Designing a minibinder against the TctD transcriptional regulator

A tyrosine on one of the target's helices sat in the middle of this site, with nonpolar side chains nearby and charged ones farther out. The target was the TctD transcriptional regulator from Nemaliophycidae, possibly just one domain of it, and the 67-residue minibinder lay against it with its second and third helices. All structures and effects described here came from a structural model and, however plausible, remain untested predictions.

Target sequence: MPDQILLVDNDKALVFSISQYLVNEGFIVETANSVENGMKFLISNKPALIISDILMPQQDGYYFIKKIKSSEQYSNVPFIFISAKGMTSDRICGYKLGCQHYITKPFDPEELLAIIKSLLAYARVCTHFVDEKTNSMESIFNNNQQLLVSPLEYEVLKCVLEGMTNKEIADILKFTIRNVEKYVSRLLSKTDTKNRTHLAQYCYQHKIKVKRANDGNRTRE

Starting binder sequence: MIEELKKRAKELIEIAKNKDGKYSELFGQAYSILEDIEKNIEKLSEEELIELLDKMQDFMYYMFKSQ

Folding the sequences together gives this model.
């Protein structure tokens, strides 16, 4: 069954051009000219991937991604921004809100296609992994924003919240200490915290729960 | 097979760090690696799959960061 993409942008010429390109590549493309219309589509549909502009009248793309990522039903749908807003701070803002990639206009349609295919393929492999191990790709929620973590970041975060050192985490998860440091660094970046103590405080203060099917015996494997 | 996939992923990550090459080509290579992982998923141990997924996440992170 072809993957369905939701494309939200108020530029009619661009939407038509991107849609025709992606349809020719084998996707089903649904379009919306506003966040409101994009949200209406989502009431009865779940796309495999969402592409959205940021600069739109009334409700912008930042509002849209916040709505998507706060939803249990849609929070795991890959989200790409395409926007004329190309400053570093704009990209960081998108990252913190949970977008998987950010593309500045103007862009090469071949680049967009390659990113879409890669994100969809990554999601399929992760779904296979989760289906075998039950529920390992869940978002970590708080009242104000969602923290999106990979399977590996999730395992490391769980260990950090239990008070383990990087060496202990490496031993239990069968990672190198270097890899554990890398995952901790990513978690610190995602939470805008300075160290492991502040990371733990951030998670407790925002009531972030590690939500996963329990398999505590498997953390050593 | 696993060592070949690791090598391909590692090389791709290094290219992404150095901002070499065309985005479409790099993501195309990532897609090819991910397809090969998916085709061989039943032959991979949990540890091997975790390692490969980590490498592919690293690639995507560097591509995101390097814009």
């Amino acid at each position: 069954m072809p993957d369905q993409i939701l494309l939200v942008d108020n530029d009619k010429a661009l939407v038509f051009s991107i849609s025709q390109y992606l349809v020719n590549e084998g996707f089903i493309v649904e379009t919306a000219n506003s966040v409101e219309n994009g949200m209406k589509f989502l009431i009865s549909n779940k796309p495999a991937l969402i592409i959205s502009d940021i600069l739109m009248p009334q409700q912008d793309g930042y509002y849209f991604i916040k709505k998507i990522k706060s939803s249990e039903q849609y929070s795991n749908v890959p989200f790409i921004f395409i926007s004329a807003k190309g400053m570093t701070s704009d990209r960081i803002c998108g990252y913190k809100l949970g977008c998987q990639h950010y593309i500045t206009k103007p862009f090469d349609p071949e680049e967009l296609l390659a990113i879409i295919k890669s994100l969809l393929a990554y999601a399929r492999v992760c779904t296979h992994f989760v289906d075998e191990k039950t529920n390992s790709m869940e978002s970590i929620f708080n009242n104000n924003q969602q923290l999106l973590v990979s399977p590996l970041e999730y395992e490391v975060l769980k260990c950090v919240l239990e008070g383990m050192t990087n060496k202990e985490i490496a031993d239990i998860l069968k990672f190198t200490i270097r890899n554990v440091e890398k995952y901790v660094s990513r978690l610190l970046s995602k939470t805008d915290t300075k160290n492991r103590t502040h990371l733990a405080q951030y998670c407790y203060q925002h009531k972030i729960k590690v939500k996963r099917a329990n398999d505590g015996n498997r953390t050593r494997e | 097979m696993i060592e070949e996939l690791k090598k391909r992923a590692k090389e791709l990550i290094e290219i992404a760090k150095n901002k070499d090459g065309k985005y479409s080509e790099l993501f195309g290579q990532a897609y090819s690696i991910l397809e090969d992982i998916e085709k061989n998923i039943e032959k991979l141990s949990e540890e091997e799959l975790i390692e490969l997924l980590d490498k592919m996440q690293d690639f995507m992170y560097y591509m995101f960061k390097s814009q």

Each mutant carried one substitution and was compared with the running best, initially the starting design. The first had tyrosine in place of Lys22, a binder loop residue with no lasting hold on the target. Predicted binding was about the same, and the substitution was not kept. The tyrosine found no regular partner either, which probably left its ring little to contribute.

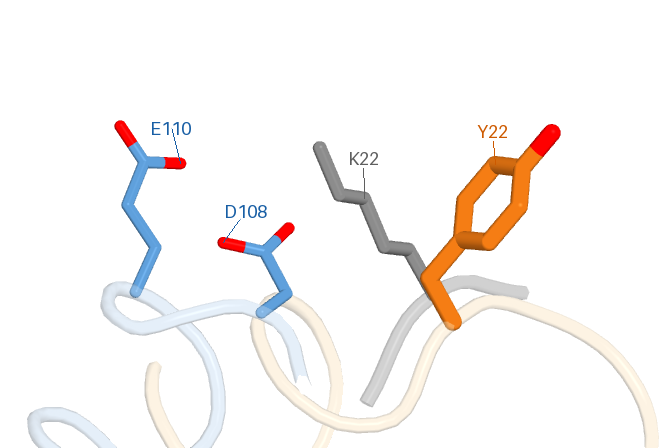
Tyrosine (orange) in place of the binder's Lys22 (gray), with the target's Asp108 and Glu110 in blue. Throughout, dashed lines are the polar contacts of just the one model drawn; the text counts only contacts that most of the models share.

Leucine was tried in place of Phe27, on the binder's second helix. The phenylalanine had rested against the target's His101, Ala114 and Ile115, with a backbone hydrogen bond to Ser118. This mutant was predicted to bind far more weakly and was dropped. The model could not place it on the target with confidence, so its contacts were unknown. Leucine may have been too small to cover the patch that a flat ring had spanned.

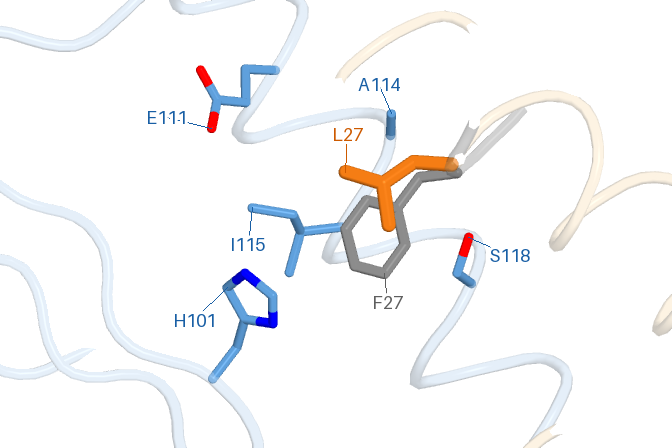
Leucine in place of Phe27, with the target's His101, Ala114, Ile115 and Ser118.

On the binder's third helix, aspartate went in place of Gln57, which had hydrogen-bonded to the target's Ser150 and Glu153. The mutant was predicted to bind much more tightly and became the running best. The aspartate kept the bond to Ser150, added one to the target's central tyrosine, Tyr122, and formed a salt bridge with Arg186. A short carboxylate seemed well suited to these hydroxyl groups and the nearby positive charge, enough to outweigh its closeness to the like-charged Glu153.

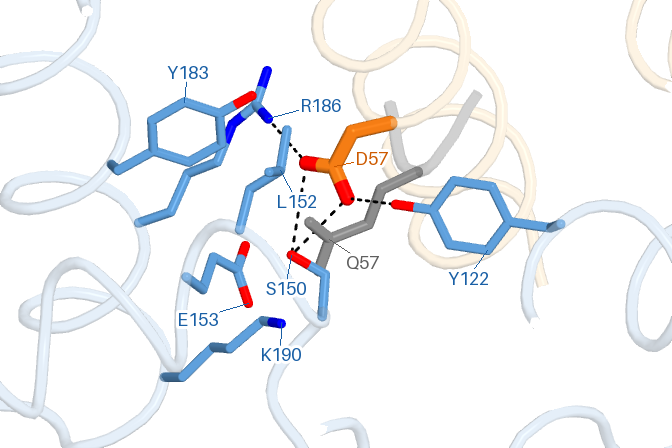
Aspartate in place of Gln57, with the target's Tyr122, Ser150, Glu153 and Arg186.

The next mutant had methionine in place of Leu53, a third-helix residue that lay against the target's Val125 and Phe129. It was predicted to bind more weakly and was set aside. Methionine still reached Val125 but traded Phe129 for Tyr122, suggesting that branched leucine fitted this nonpolar surface better than a longer, flexible chain.

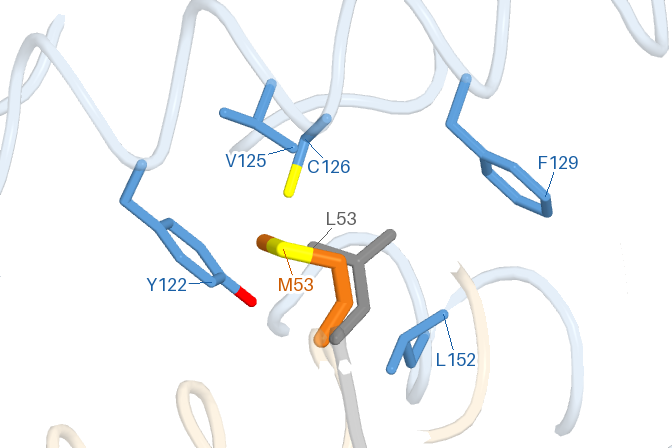
Methionine in place of Leu53, with the target's Tyr122, Val125 and Phe129.

Lysine was put in place of Glu38, which had reached from the binder's second helix to lie along the target's Arg124 in a salt bridge. The model predicted far weaker binding, and glutamate stayed. The lysine left a positive charge beside the arginine, so the likely cause was an attraction turned into a repulsion.

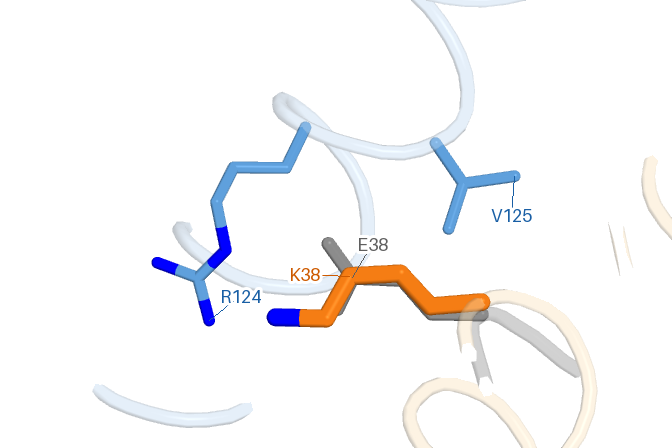
Lysine in place of Glu38, with the target's Arg124 and Val125.

One turn earlier on that helix, valine went in place of Leu34, whose partners on the target were Ala121 and Tyr122. This mutant was predicted to bind much more weakly and was discarded. Valine touched Ala121 and Val125 but fell short of Tyr122. The binder's Ile37 also lost the target's Val125, and its Leu49 lost Phe129. The shorter side chain probably loosened the surrounding packing, and valine's lower preference for helices may have added to the cost.

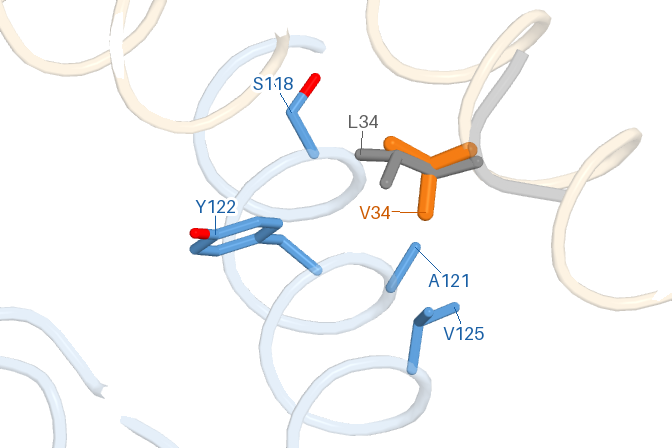
Valine in place of Leu34, with the target's Ala121, Tyr122 and Val125.

Isoleucine was then tried in place of Asp57, the binder residue bonded to the target's Tyr122, Ser150 and Arg186. Predicted binding weakened greatly, so aspartate was retained. Isoleucine leaned on Tyr122, but its side chain could form neither hydrogen bonds nor a salt bridge. The binder also shifted, and its Glu38 stopped lying along the target's Arg124. The polar contacts at position 57 had probably helped to hold it in register.

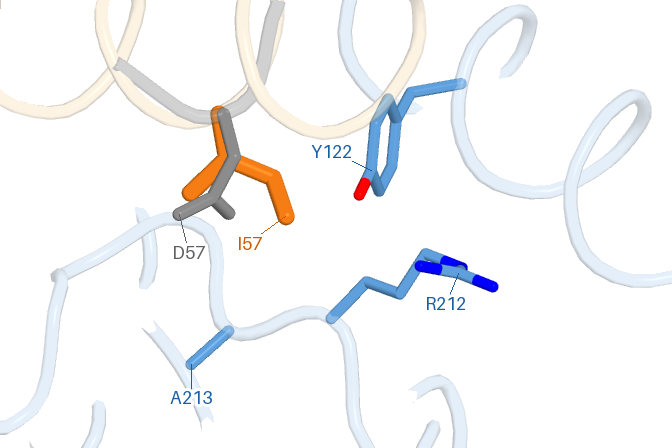
Isoleucine in place of Asp57, with the earlier binder overlaid on the new pose and the target's Tyr122, Arg212 and Ala213 shown.

The neighboring position received leucine in place of Met56, which had pressed against the target's Tyr122. The mutant was predicted to bind far more weakly and was not pursued. Leucine made no consistent contact, and the binder moved: its Tyr23 and Ser24 left the target's Glu110 and Glu111, while its Met1 and Leu5 met the surface around Pro151, Glu155 and Leu173. Methionine's reach and flexibility may have been needed to meet the tyrosine, though that contact did not fully explain so large a rearrangement.

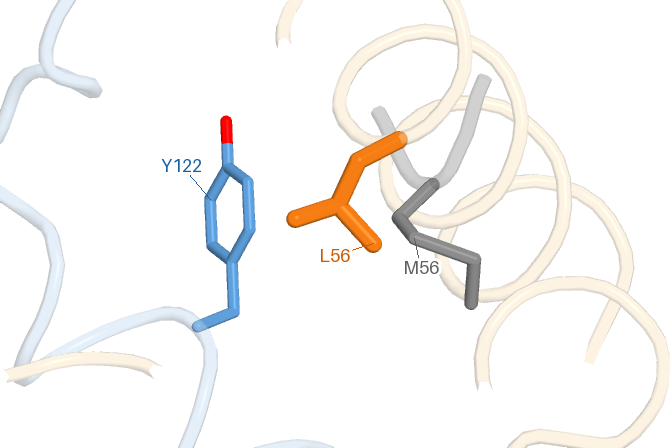
Leucine in place of Met56, with the target's Tyr122.

Another mutant had tyrosine in place of Asp57, again replacing the partner of the target's Tyr122, Ser150 and Arg186. Weaker binding was predicted, and the running best stood. The ring settled against Tyr122, Val149 and Ser150 without reproducing the hydrogen bonds or salt bridge. Since aspartate had outperformed glutamine, isoleucine and tyrosine, this spot appeared to reward a compact acidic group more than added surface.

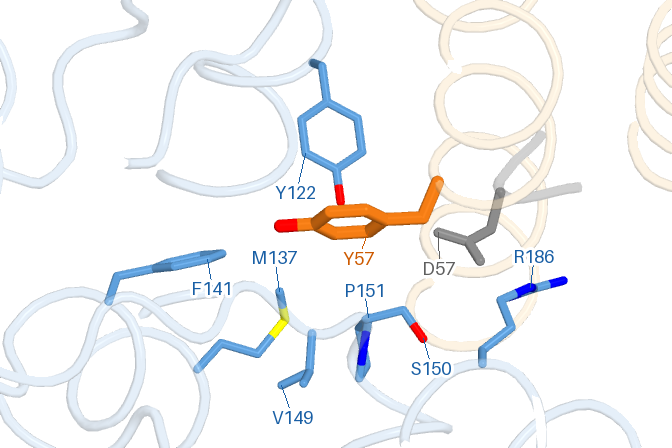
Tyrosine in place of Asp57, with the target's Tyr122, Val149, Ser150 and Arg186.

At the start of the binder's second helix, arginine went in place of Tyr23, which had rested on the target's Glu111. This mutant was predicted to bind more tightly and became the running best, carrying Asp57 with it. Arginine still lay along Glu111, but now formed a salt bridge with it and a hydrogen bond to His101. The gain plausibly came from keeping the packing while supplying the opposite charge.

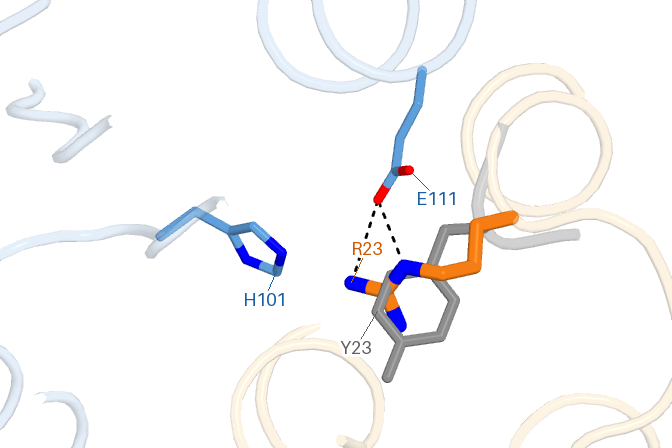
Arginine in place of Tyr23, with the target's His101 and Glu111.

Lysine was tried in place of Leu53, which in the new running best touched the target's Val125, Phe129 and Leu152. Binding was predicted to be much weaker, and leucine stayed. The lysine hydrogen-bonded to Tyr122 and lay against that ring, Cys126 and Phe129, but gave up Val125 and Leu152. The binder's Asp54 and Asp57 also lost their bonds to the target's Asn179 and Ser150, respectively. Like methionine, lysine probably fitted less well than leucine, with the added cost of a charge in nonpolar surroundings.

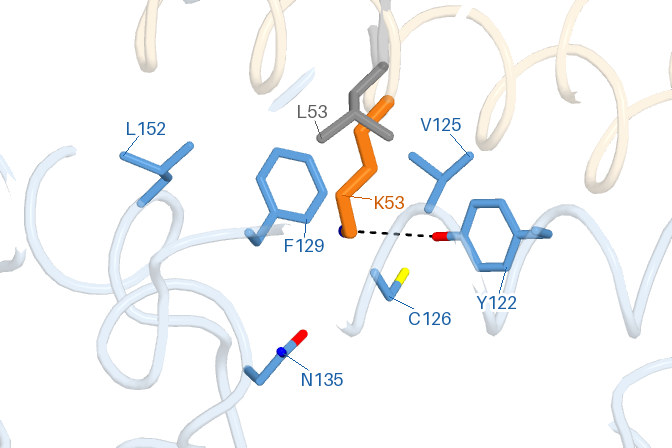
Lysine in place of Leu53, with the target's Tyr122, Val125, Cys126, Phe129 and Leu152.

Near the end of the third helix, methionine went in place of Phe64, whose ring met the target's Arg91, Tyr95 and the stretch from Cys99 to Tyr102. The mutant was predicted to bind about as tightly as the running best and was not adopted. Methionine held on to Tyr95 alone, and the binder's Arg23 lost its bond to the target's His101. The contacts did not explain why these losses cost so little.

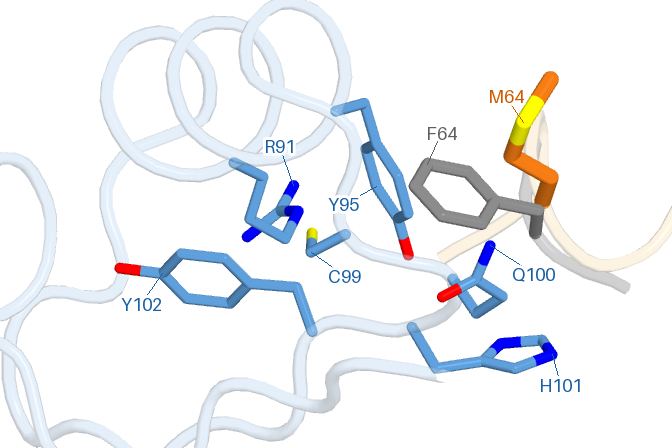
Methionine in place of Phe64, with the target's Arg91, Tyr95, Cys99, Gln100, His101 and Tyr102.

Asparagine was put in place of Glu42, a second-helix residue that had no persistent partner in the running best. Predicted binding hardly changed, and glutamate remained. The asparagine also stayed clear of the target, so this position probably lay outside the working interface.

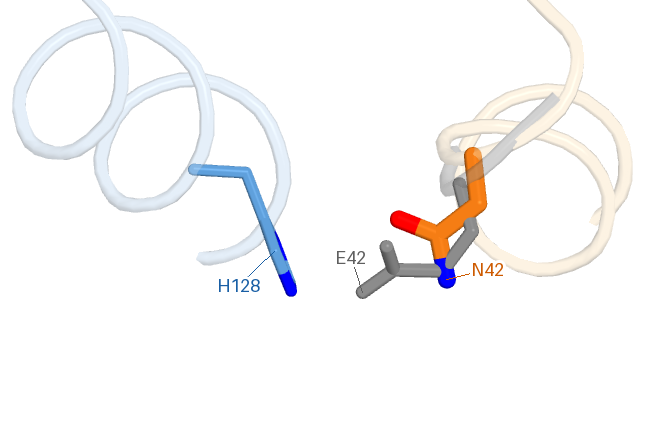
Asparagine in place of Glu42, with the target's His128.

Phenylalanine was tried in place of Ile50, which sat on the third helix against the target's Phe129, Leu152 and Phe175. The mutant was predicted to bind more weakly and was dropped. The ring kept the same partners, but the binder's Leu53 lost the target's Leu152, and its Asp54 lost Phe175 and Asn179. Salt bridges from the binder's Glu35 to Arg124 and Asp57 to Arg186 appeared, yet did not compensate. The larger side chain seemed to crowd its neighbors off the surface.

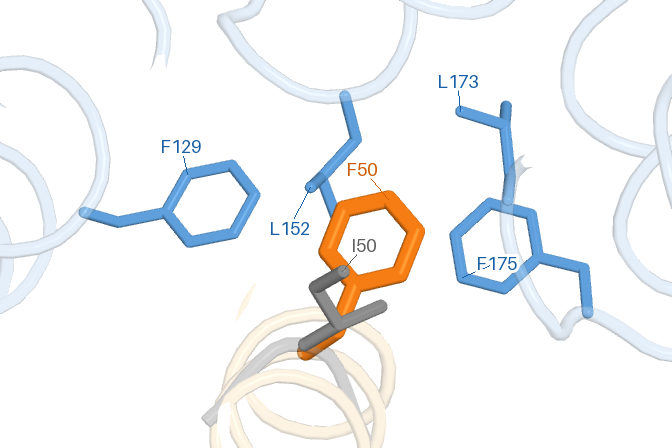
Phenylalanine in place of Ile50, with the target's Phe129, Leu152 and Phe175.

On the second helix, phenylalanine went in place of Tyr31, which lay across the target's Lys117, Ser118 and Ala121. The prediction was for essentially unchanged binding, and tyrosine was kept. Phenylalanine met the same residues, implying that the hydroxyl added little to what the ring provided.

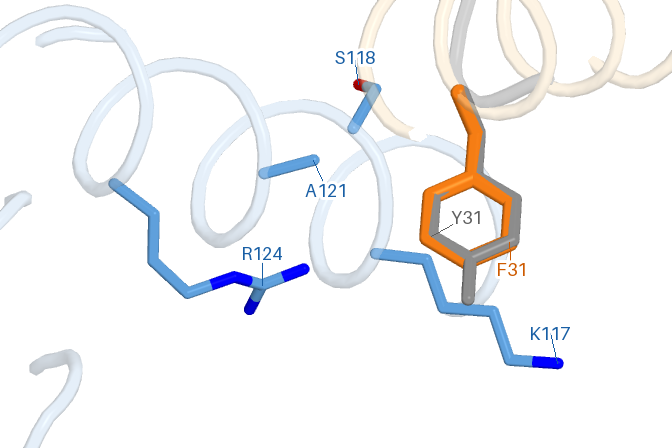
Phenylalanine in place of Tyr31, with the target's Lys117, Ser118 and Ala121.

Tryptophan was put in place of Phe27, the binder's ring over the target's His101, Ala114 and Ile115. This mutant was predicted to bind about equally well and was not carried forward. Tryptophan kept those contacts, extended to Ser118 and made a backbone hydrogen bond to it, while the binder's Met60 lost touch with that serine. Taken with the leucine result, this suggested that the patch needed an aromatic ring but gained little from a larger one.

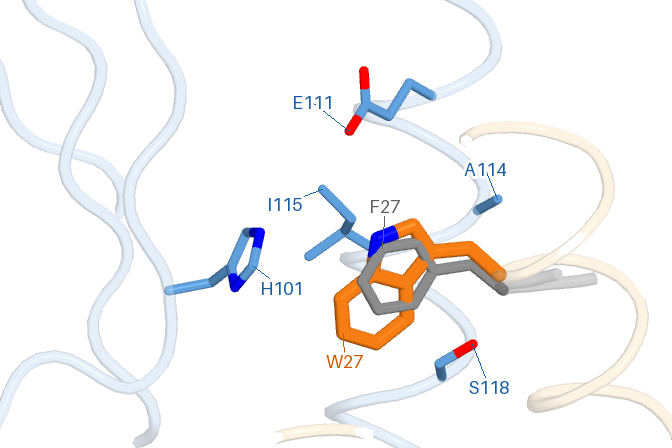
Tryptophan in place of Phe27, with the target's His101, Ala114, Ile115 and Ser118.

Tyrosine was tried in place of Met60, which reached from the third helix to the target's Ser118, Leu119 and Tyr122. Predicted binding stayed roughly level, so methionine was retained. The tyrosine preserved these contacts and hydrogen-bonded to both the side chain and backbone of Ser118. The new bonds may only have repaid the cost of taking those polar groups out of water.

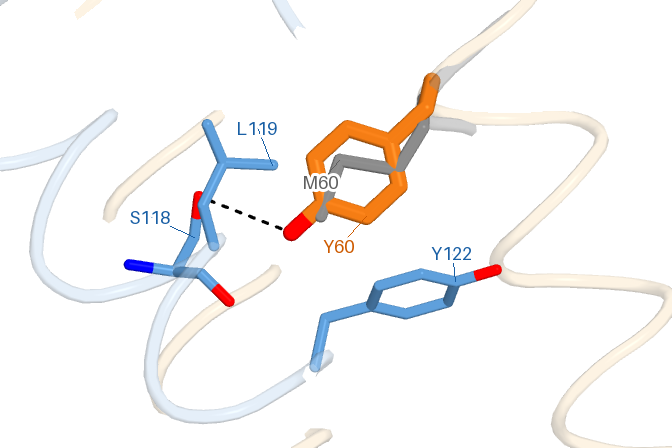
Tyrosine in place of Met60, with the target's Ser118, Leu119 and Tyr122.

The best design overall had aspartate in place of Gln57 and arginine in place of Tyr23. It was predicted to bind far more tightly than the starting design, with a confidently modelled interface. In this model the binder's Asp57 hydrogen-bonded to the target's Tyr122, Ser150 and Tyr183, while its salt bridge to Arg186 was absent, making that pairing less certain.

Final binder sequence: MIEELKKRAKELIEIAKNKDGKRSELFGQAYSILEDIEKNIEKLSEEELIELLDKMDDFMYYMFKSQ

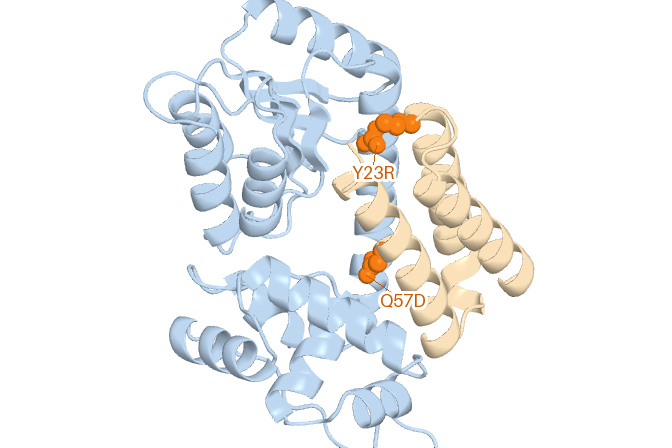
The whole final complex, with the target in pale blue, the binder in pale orange and the side chains that differ from the start as orange spheres.

The predictions favored a closely fitted nonpolar core along the target helix bearing Tyr122. On the binder, that meant phenylalanine or tryptophan at 27, leucine at 34 and 53, methionine at 56 and isoleucine at 50. Around the core they favored matched polar groups: aspartate at 57 among the target's hydroxyls, arginine at 23 against Glu111, and glutamate at 38 against Arg124. The binder's Asp54 and Asp58 paired with the target's Lys182, and Asp58 also with Arg186, but neither position was varied.

Binder positions 22, 31, 42, 60 and 64 tolerated the substitutions tried without a clear predicted gain. The models argued against smaller side chains at 27 or 34, leucine at 56, extra bulk at 50, long flexible or charged chains at 53, a positive charge at 38, and a nonpolar or aromatic residue at 57.